Mutating a minibinder against a Flavobacteriaceae phosphoribosylpyrophosphate synthetase

The starting design is an 80-residue helical minibinder that rests mainly through its third helix on phosphoribosylpyrophosphate synthetase from Flavobacteriaceae, or possibly a single domain of it. All structures and mutation effects here come from computational prediction, and none is measured.

Target sequence: MDHNYAKSERKNIEKYQDKGYKSNYNVKDDSLLDVATKKKYKPEEVTVVKEYRYEGMSNPSDMSILYIIETADNNKGTALIGYGPSGDINAAEFFKAIPKENYKS

Starting binder: QLSDEEEDEILAEIERNYKKYKDRDPAFVEFYEKFRSLRRLIRAADDDSDDGRKYRRKFRKQYVQYQLFLEYFEAKLRRQ

The predicted pose of the binder on its target:
């Protein structure tokens, strides 16, 4: 991830880490996974505080979204999710399943 | 779970976008091949089998992903 696109994503990740959003999340099956603690969250336990949408500079298939996340146990962090053809098929459905009232932006 | 009719309608939509956009974005070629491949696996599997249910679930999840990609692509077209 060494392009301008990746640098922009990294800058926002670092910005939120400085604000206490230190966890790194990924989607596994039907759950949000805290990569470090291995704790899993169901969609109703997840709040999306902000979304940042990133586009590929030279490759239109490199779409990604950075989600700024808070969970019901007061944990905080980010998830960077790619949605091009090589992206993980579980992620789009997981974020769609988050209750609408849990999206703050 | 999507029905056979719903999956065929989705595949037809994906094929139309592939024909329209394959020269603009190679992702449309890749998505079309992925959906065709899954539909073949679904048709080959017994309706009540674990494999058939697994493939239909993958088809549905991939379609949610495709819809987000298509929204992204259409937004880029408007900026040209």
């Amino acid at each position: 991830m060494d392009h301008n696109y990746a640098k922009s994503e990294r800058k926002n990740i670092e910005k939120y880490q400085d604000k206490g959003y230190k966890s790194n999340y990924n989607v596994k099956d039907d759950s949000l996974l805290d990569v470090a603690t291995k704790k899993k969250y169901k969609p109703e336990e997840v709040t999306v505080v902000k979304e940042y949408r990133y586009e590929g500079m030279s490759n239109p298939s490199d779409m990604s979204i950075l989600y700024i996340i808070e969970t019901a146990d007061n944990n905080k962090g980010t998830a960077l999710i790619g949605y091009g053809p090589s992206g993980d098929i579980n992620a789009a459905e997981f974020f769609k399943a988050i209750p609408k009232e849990n999206y703050k932006s | 779970q999507l029905s056979d009719e719903e999956e065929d309608e989705i595949l037809a939509e994906i094929e139309r976008n592939y024909k329209k956009y394959k020269d603009r974005d190679p992702a449309f070629v890749e998505f079309y091949e992925k959906f065709r491949s899954l539909r073949r696996l679904i048709r080959a599997a017994d309706d009540d089998s674990d494999d058939g249910r697994k493939y239909r679930r993958k088809f549905r999840k991939q379609y949610v992903q495709y819809q987000l990609f298509l929204e992204y692509f259409e937004a880029k077209l408007r900026r040209q």

Along helix 3, binder Arg60, Lys61 and Arg79 form salt bridges with target Glu93, Asp30 and Glu55, respectively. Between them, binder Val64, Leu68 and Tyr72 cover a surface that includes target Ala92, Tyr83 and Met63, while binder Gln65 hydrogen-bonds to a target loop. Helix 2 gathers around target Pro85, and binder Asp25, in the preceding loop, touches target Pro60. Each mutant is made from, and compared with, the best binder so far, called the reference.

1. Ala27→Tyr puts a large ring on helix 2, where a methyl group rests against target Pro85. The mutation is predicted to impair binding, and the starting design remains the reference. The mutant cannot be placed reliably on the target, so its contacts are unknown. There may be too little room beside the proline for tyrosine.

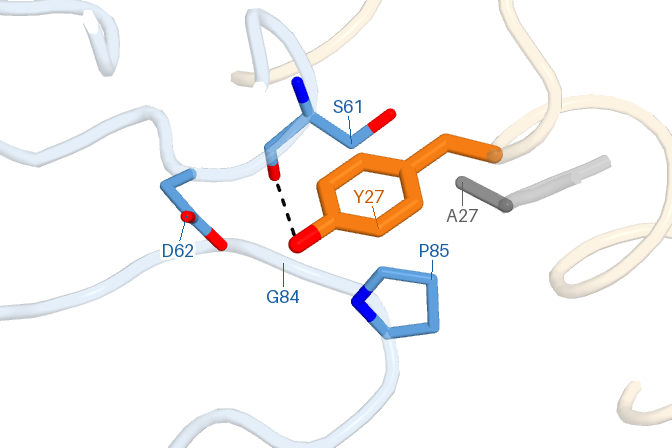
Ala27→Tyr near target Ser61, Asp62, Gly84 and Pro85, with the old side chain in gray, the new one in orange and target residues in blue. The close-ups each come from a single predicted structure, whose polar contacts are dashed; the text follows the consensus of the predictions, so the two can differ.

2. Lys61→Gln neutralizes a helix 3 residue that pairs with target Asp30, lies against Ile89 and hydrogen-bonds to Asn90. Predicted binding is weaker, so lysine stays. No dependable binding mode emerges. Glutamine can still donate hydrogen bonds, but it probably lacks the charge and reach that suit Asp30.

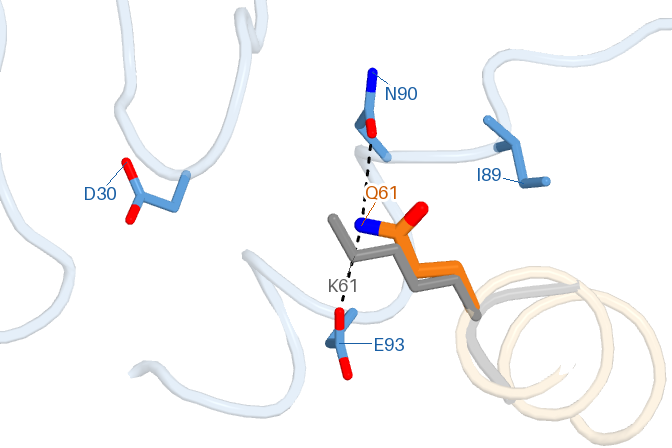
Lys61→Gln with target Asp30, Ile89, Asn90 and Glu93.

3. Arg60→Asp reverses the charge of the helix 3 residue bridged to target Glu93. This mutant comes out behind in the prediction and is dropped. Its placement is uncertain, but loss of the salt bridge is a likely cause, perhaps compounded by repulsion between the carboxylates.

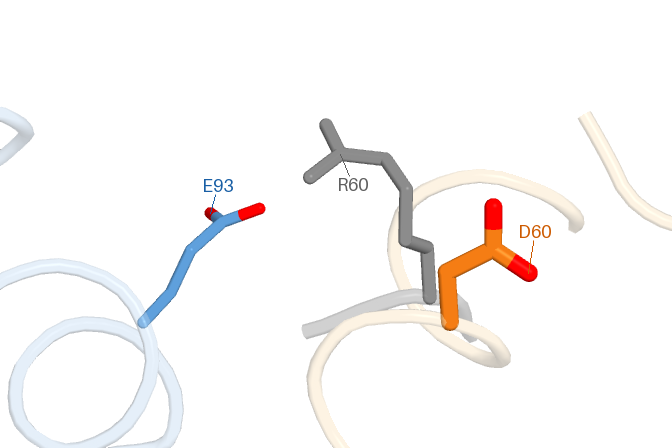
Arg60→Asp beside target Glu93.

4. Phe31→Thr and Lys76→Ser come together. Binder Phe31, on helix 2, sits against target Pro85, while Lys76, on helix 3, only grazes target Glu55, Gly56 and Pro60. Predicted binding is much weaker, and neither mutation is kept. The complex is too uncertain to read contacts from. Removing a broad hydrophobic face from the proline could be costly, but that effect cannot be separated from the loss of the lysine.

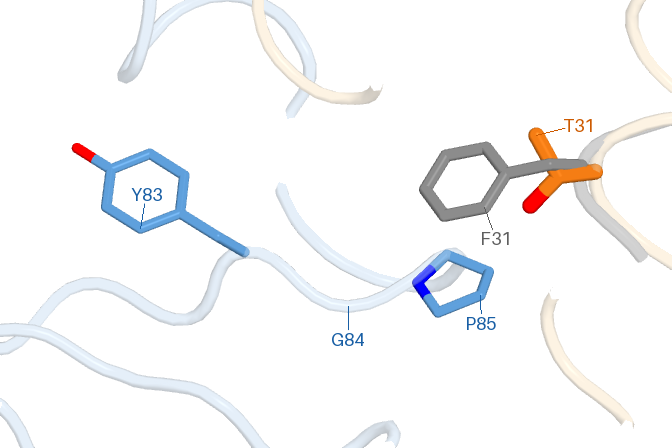
Phe31→Thr with target Tyr83, Gly84 and Pro85, the mutant superimposed on the reference pose.

5. Lys34→Arg keeps the positive charge at another helix 2 position touching target Pro85. Predicted binding is essentially unchanged, and the reference stands. The arginine just brushes target Pro85 and Ser86. It finds no acidic partner, which may be why its guanidinium group adds nothing.

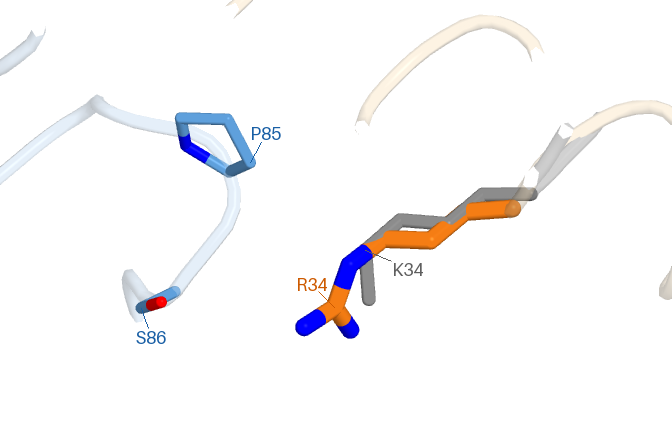
Lys34→Arg next to target Pro85 and Ser86.

6. Phe31→Met and Arg60→Leu replace the ring against target Pro85 and the charge paired with target Glu93. Together they are predicted to impair binding, and both are discarded. The mutant has no well-defined position on the target. Leucine cannot form the salt bridge, consistent with mutant 3, although flexible methionine may also be a poor substitute for the ring.

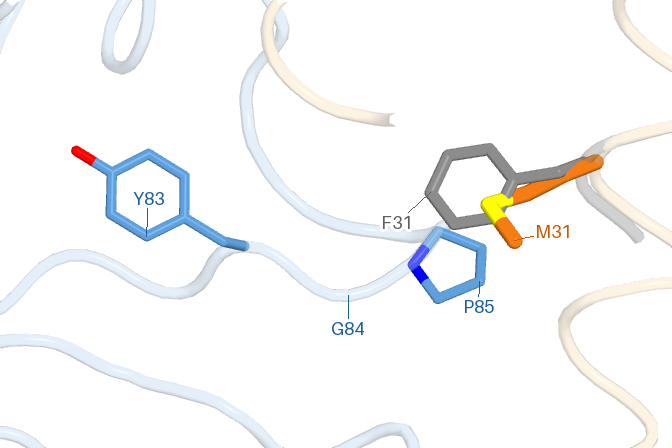
Phe31→Met, overlaid on the reference pose, with target Tyr83, Gly84 and Pro85.

7. Tyr72→Met exchanges a helix 3 aromatic, lying against target Arg53 and Met63, for an unbranched hydrophobic chain. The mutant comes out far ahead in the prediction and becomes the reference. Met72 keeps those neighbors and also reaches target Ile65. Elsewhere, binder Leu68 now meets Ile65, binder Phe73 meets Met63, and binder Glu71 forms a salt bridge with Arg53. This spread of gains suggests that the slimmer side chain lets the surrounding helix settle more closely.

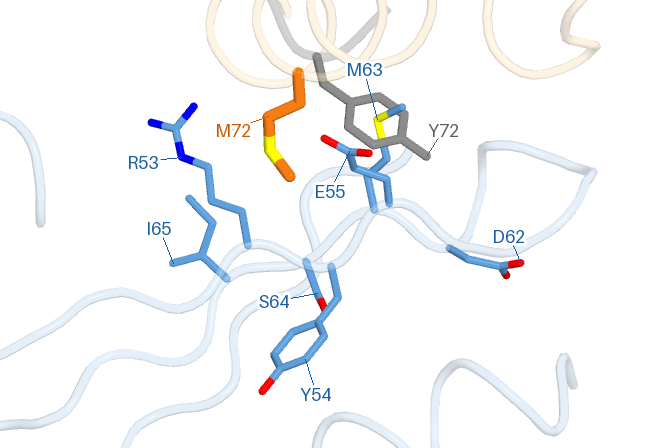
Tyr72→Met among target residues including Arg53, Glu55, Met63 and Ile65.

8. Gln65→His alters the middle of helix 3, where the reference's glutamine touches target Tyr83 and hydrogen-bonds to the backbone of Gly84 and Gly87. The mutation is predicted to improve binding and joins Met72 in the reference. Histidine bonds to the backbone of target Tyr83 and Gly84 while resting against Tyr83, Gly87 and Ile89, and binder Val64 picks up contact with target Glu93. Imidazole plausibly suits this loop because it offers both hydrogen bonding and a flat packing surface.

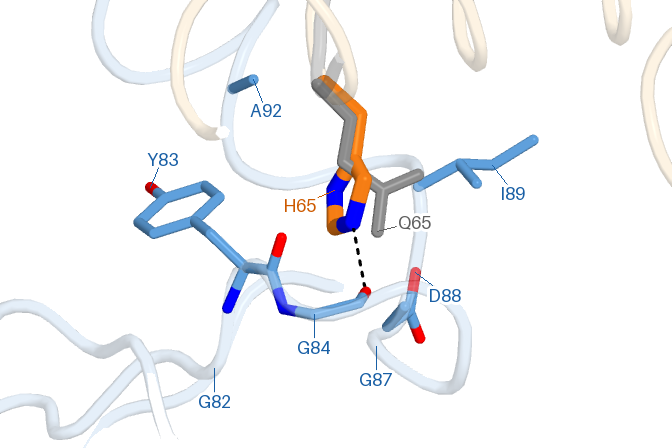
Gln65→His with target Tyr83, Gly84, Gly87, Ile89 and their neighbors.

9. Met72→Trp puts the largest aromatic side chain where methionine contacts target Arg53, Met63 and Ile65. Predicted binding is weaker, so Met72 is retained. Tryptophan touches target Arg53, Glu55, Pro60 and Met63, but misses Ile65. Binder Asp25 gains a hydrogen bond to target Ser61, yet binder Leu68 loses target Ile65, binder Phe69 loses target Met63, and the bridge from binder Glu71 to target Arg53 breaks. As with tyrosine, a bulky ring seems to keep the helix from seating closely.

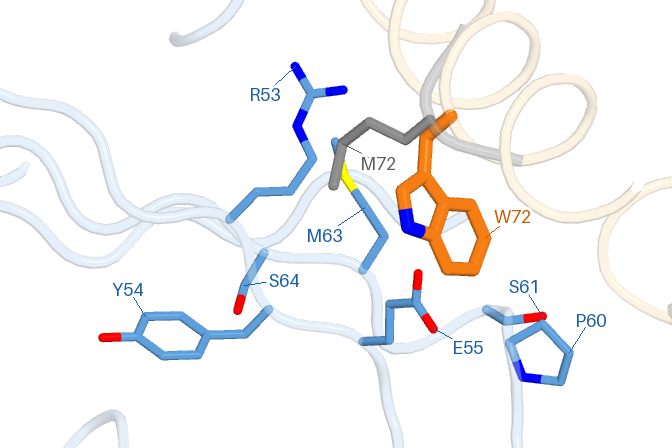
Met72→Trp with target residues including Arg53, Glu55, Pro60 and Met63.

10. Lys61→Tyr replaces the lysine that bridges to target Asp30, bonds to Asn90 and, in this reference, runs alongside Ile89 and Glu93. The mutant falls far behind in the prediction and is set aside, with no trustworthy complex to inspect. Both an amide and an aromatic have now fared worse here, which points to a need for positive charge on a flexible chain. The ring's bulk may add to the cost.

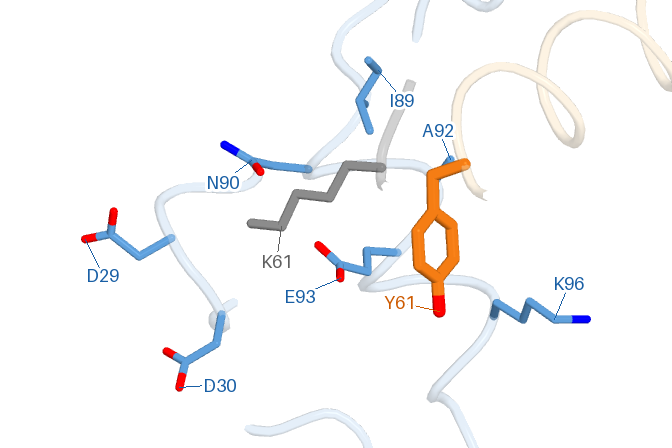
Lys61→Tyr with target Asp30, Ile89, Asn90, Glu93 and nearby residues.

11. Phe69→Tyr adds a hydroxyl to a helix 3 ring that touches target Met63. The prediction comes out about level, and phenylalanine stays. Tyrosine keeps Met63 and reaches target Gly84, but binder Phe31 loses Gly84 and binder His65 loses target Ile89. The gain and the losses may simply cancel.

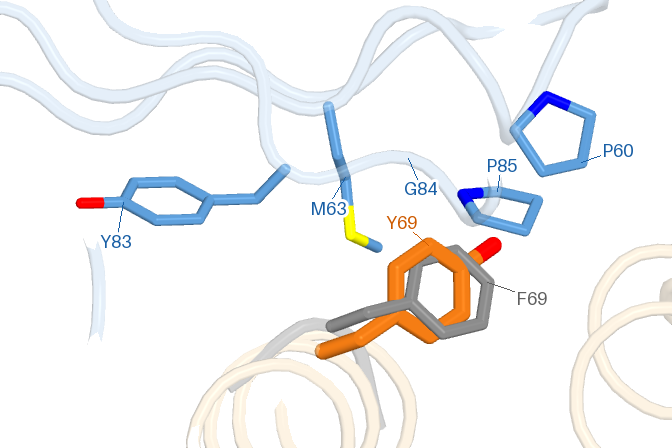
Phe69→Tyr with target Pro60, Met63, Tyr83, Gly84 and Pro85.

12. Gln67→Glu and Leu68→Val change adjacent helix 3 residues. Gln67 has no consistent partner on the target, whereas Leu68 contacts target Ile65 and Tyr83. Predicted binding is stronger, and both mutations enter the reference. Glu67 makes only glancing contact with target Lys96, Val68 keeps Tyr83 but gives up Ile65, and binder Phe69 gains Tyr83. The new acid might attract the lysine, or the smaller valine might make room for Phe69. The contacts do not settle this, and neither mutation can take the credit alone.

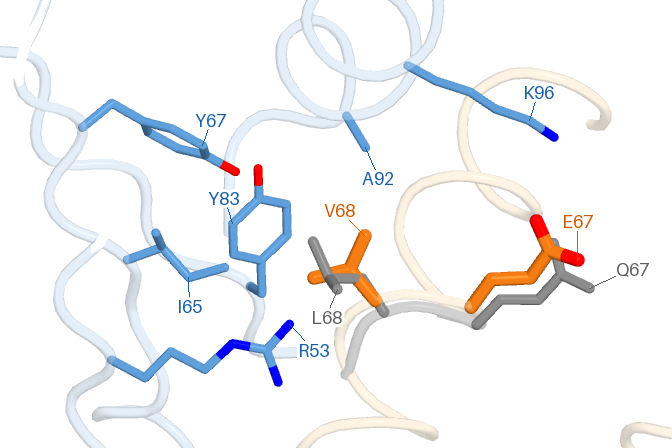
Gln67→Glu and Leu68→Val with target residues including Ile65, Tyr83 and Lys96.

13. His65→Gln restores the original residue where histidine bonds to the backbone of target Tyr83 and Gly84 and lies against Tyr83, Gly87 and Ile89. The reversal is predicted to impair binding, so histidine remains. Glutamine bonds to the backbone of Gly84 and Gly87 and still touches Tyr83, but no longer Ile89. A new contact between binder Pro26 and target Pro60 apparently does not compensate. This agrees with mutant 8 and suggests that the ring fits the loop better.

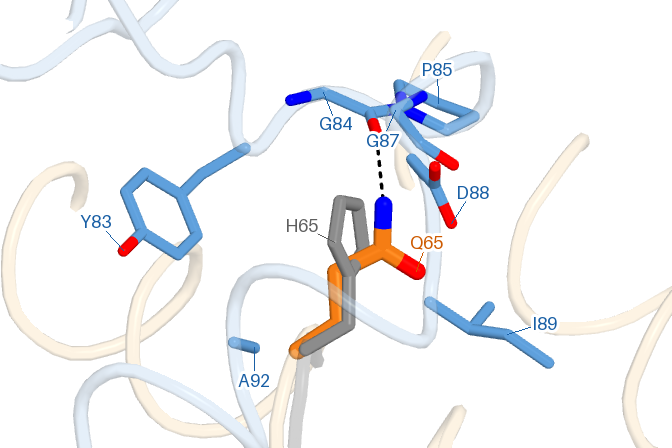
His65→Gln beside the target loop containing Tyr83, Gly84, Gly87 and Ile89.

14. Asp25→Asn removes the charge from the binder loop residue resting on target Pro60. There is no appreciable change in predicted binding, and the mutation is not carried forward. Asparagine keeps that contact and hydrogen-bonds to the Pro60 backbone, while binder Ala27 gains a backbone hydrogen bond with target Ser61. Such bonds at the rim may do little more than replace bonds to water.

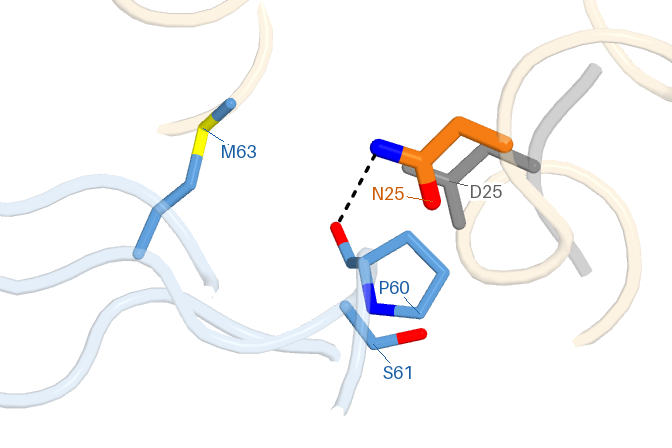
Asp25→Asn with target Pro60, Ser61 and Met63.

15. Val64→Ala trims a helix 3 side chain that meets target Ala92 and Glu93. Mutant and reference are roughly tied in the prediction, so valine stays. Alanine touches the same residues, suggesting that a small side chain is enough where the two helices meet.

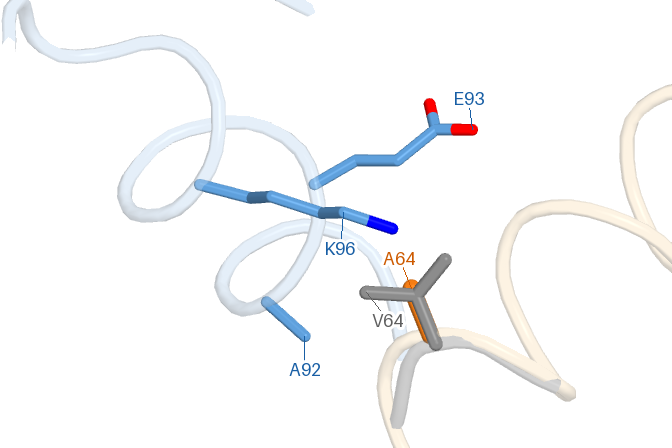
Val64→Ala opposite target Ala92, Glu93 and Lys96.

16. Gln62→Leu and His65→Thr both lie on helix 3. Gln62 touches target Ile89, while His65 bonds to the backbone of target Tyr83 and Gly84 and contacts Tyr83, Gly87 and Ile89. The pair comes out behind in the prediction and is not kept. Leu62 still meets Ile89, but Thr65 only touches Tyr83, without the backbone hydrogen bonds. Threonine is probably too short to span the loop, though a cost from the leucine cannot be excluded.

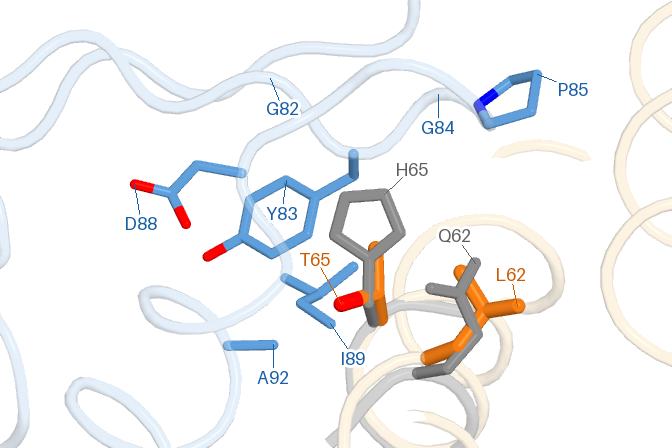
Gln62→Leu and His65→Thr with target residues including Tyr83, Gly84 and Ile89.

The best design overall is mutant 12, which carries Gln65→His, Gln67→Glu, Leu68→Val and Tyr72→Met. Its predicted binding is much stronger than that of the starting design, and its interface is modelled with confidence.

Final binder: QLSDEEEDEILAEIERNYKKYKDRDPAFVEFYEKFRSLRRLIRAADDDSDDGRKYRRKFRKQYVHYEVFLEMFEAKLRRQ

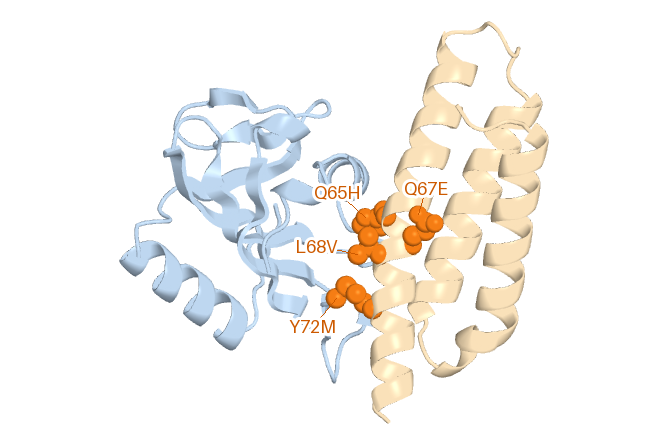
The whole final complex, with the target in pale blue, the binder in pale orange and the side chains that differ from the start as orange spheres.

For this target, the predictions favor an interface carried by helix 3. The clearest preferences are a flexible hydrophobic methionine at binder position 72, against target Arg53, Met63 and Ile65, and a histidine at 65 that both packs into the target's Tyr83 to Ile89 loop and bonds to its backbone. They also favor long, positive side chains at binder positions 60 and 61, facing target Glu93 and Asp30. Binder Glu67 and Val68 are supported only as a pair. On helix 2, beside target Pro85, alanine is preferred to tyrosine at 27, and keeping Phe31 is prudent, although it is never mutated alone.

Conservative swaps at binder positions 25, 34, 64 and 69 make little predicted difference, even when they add hydrogen bonds. The changes to avoid, according to the predictions, are large aromatics at 27, 61 or 72, loss of the positive charge at 60 or 61, and a side chain at 65 that engages less of the target loop.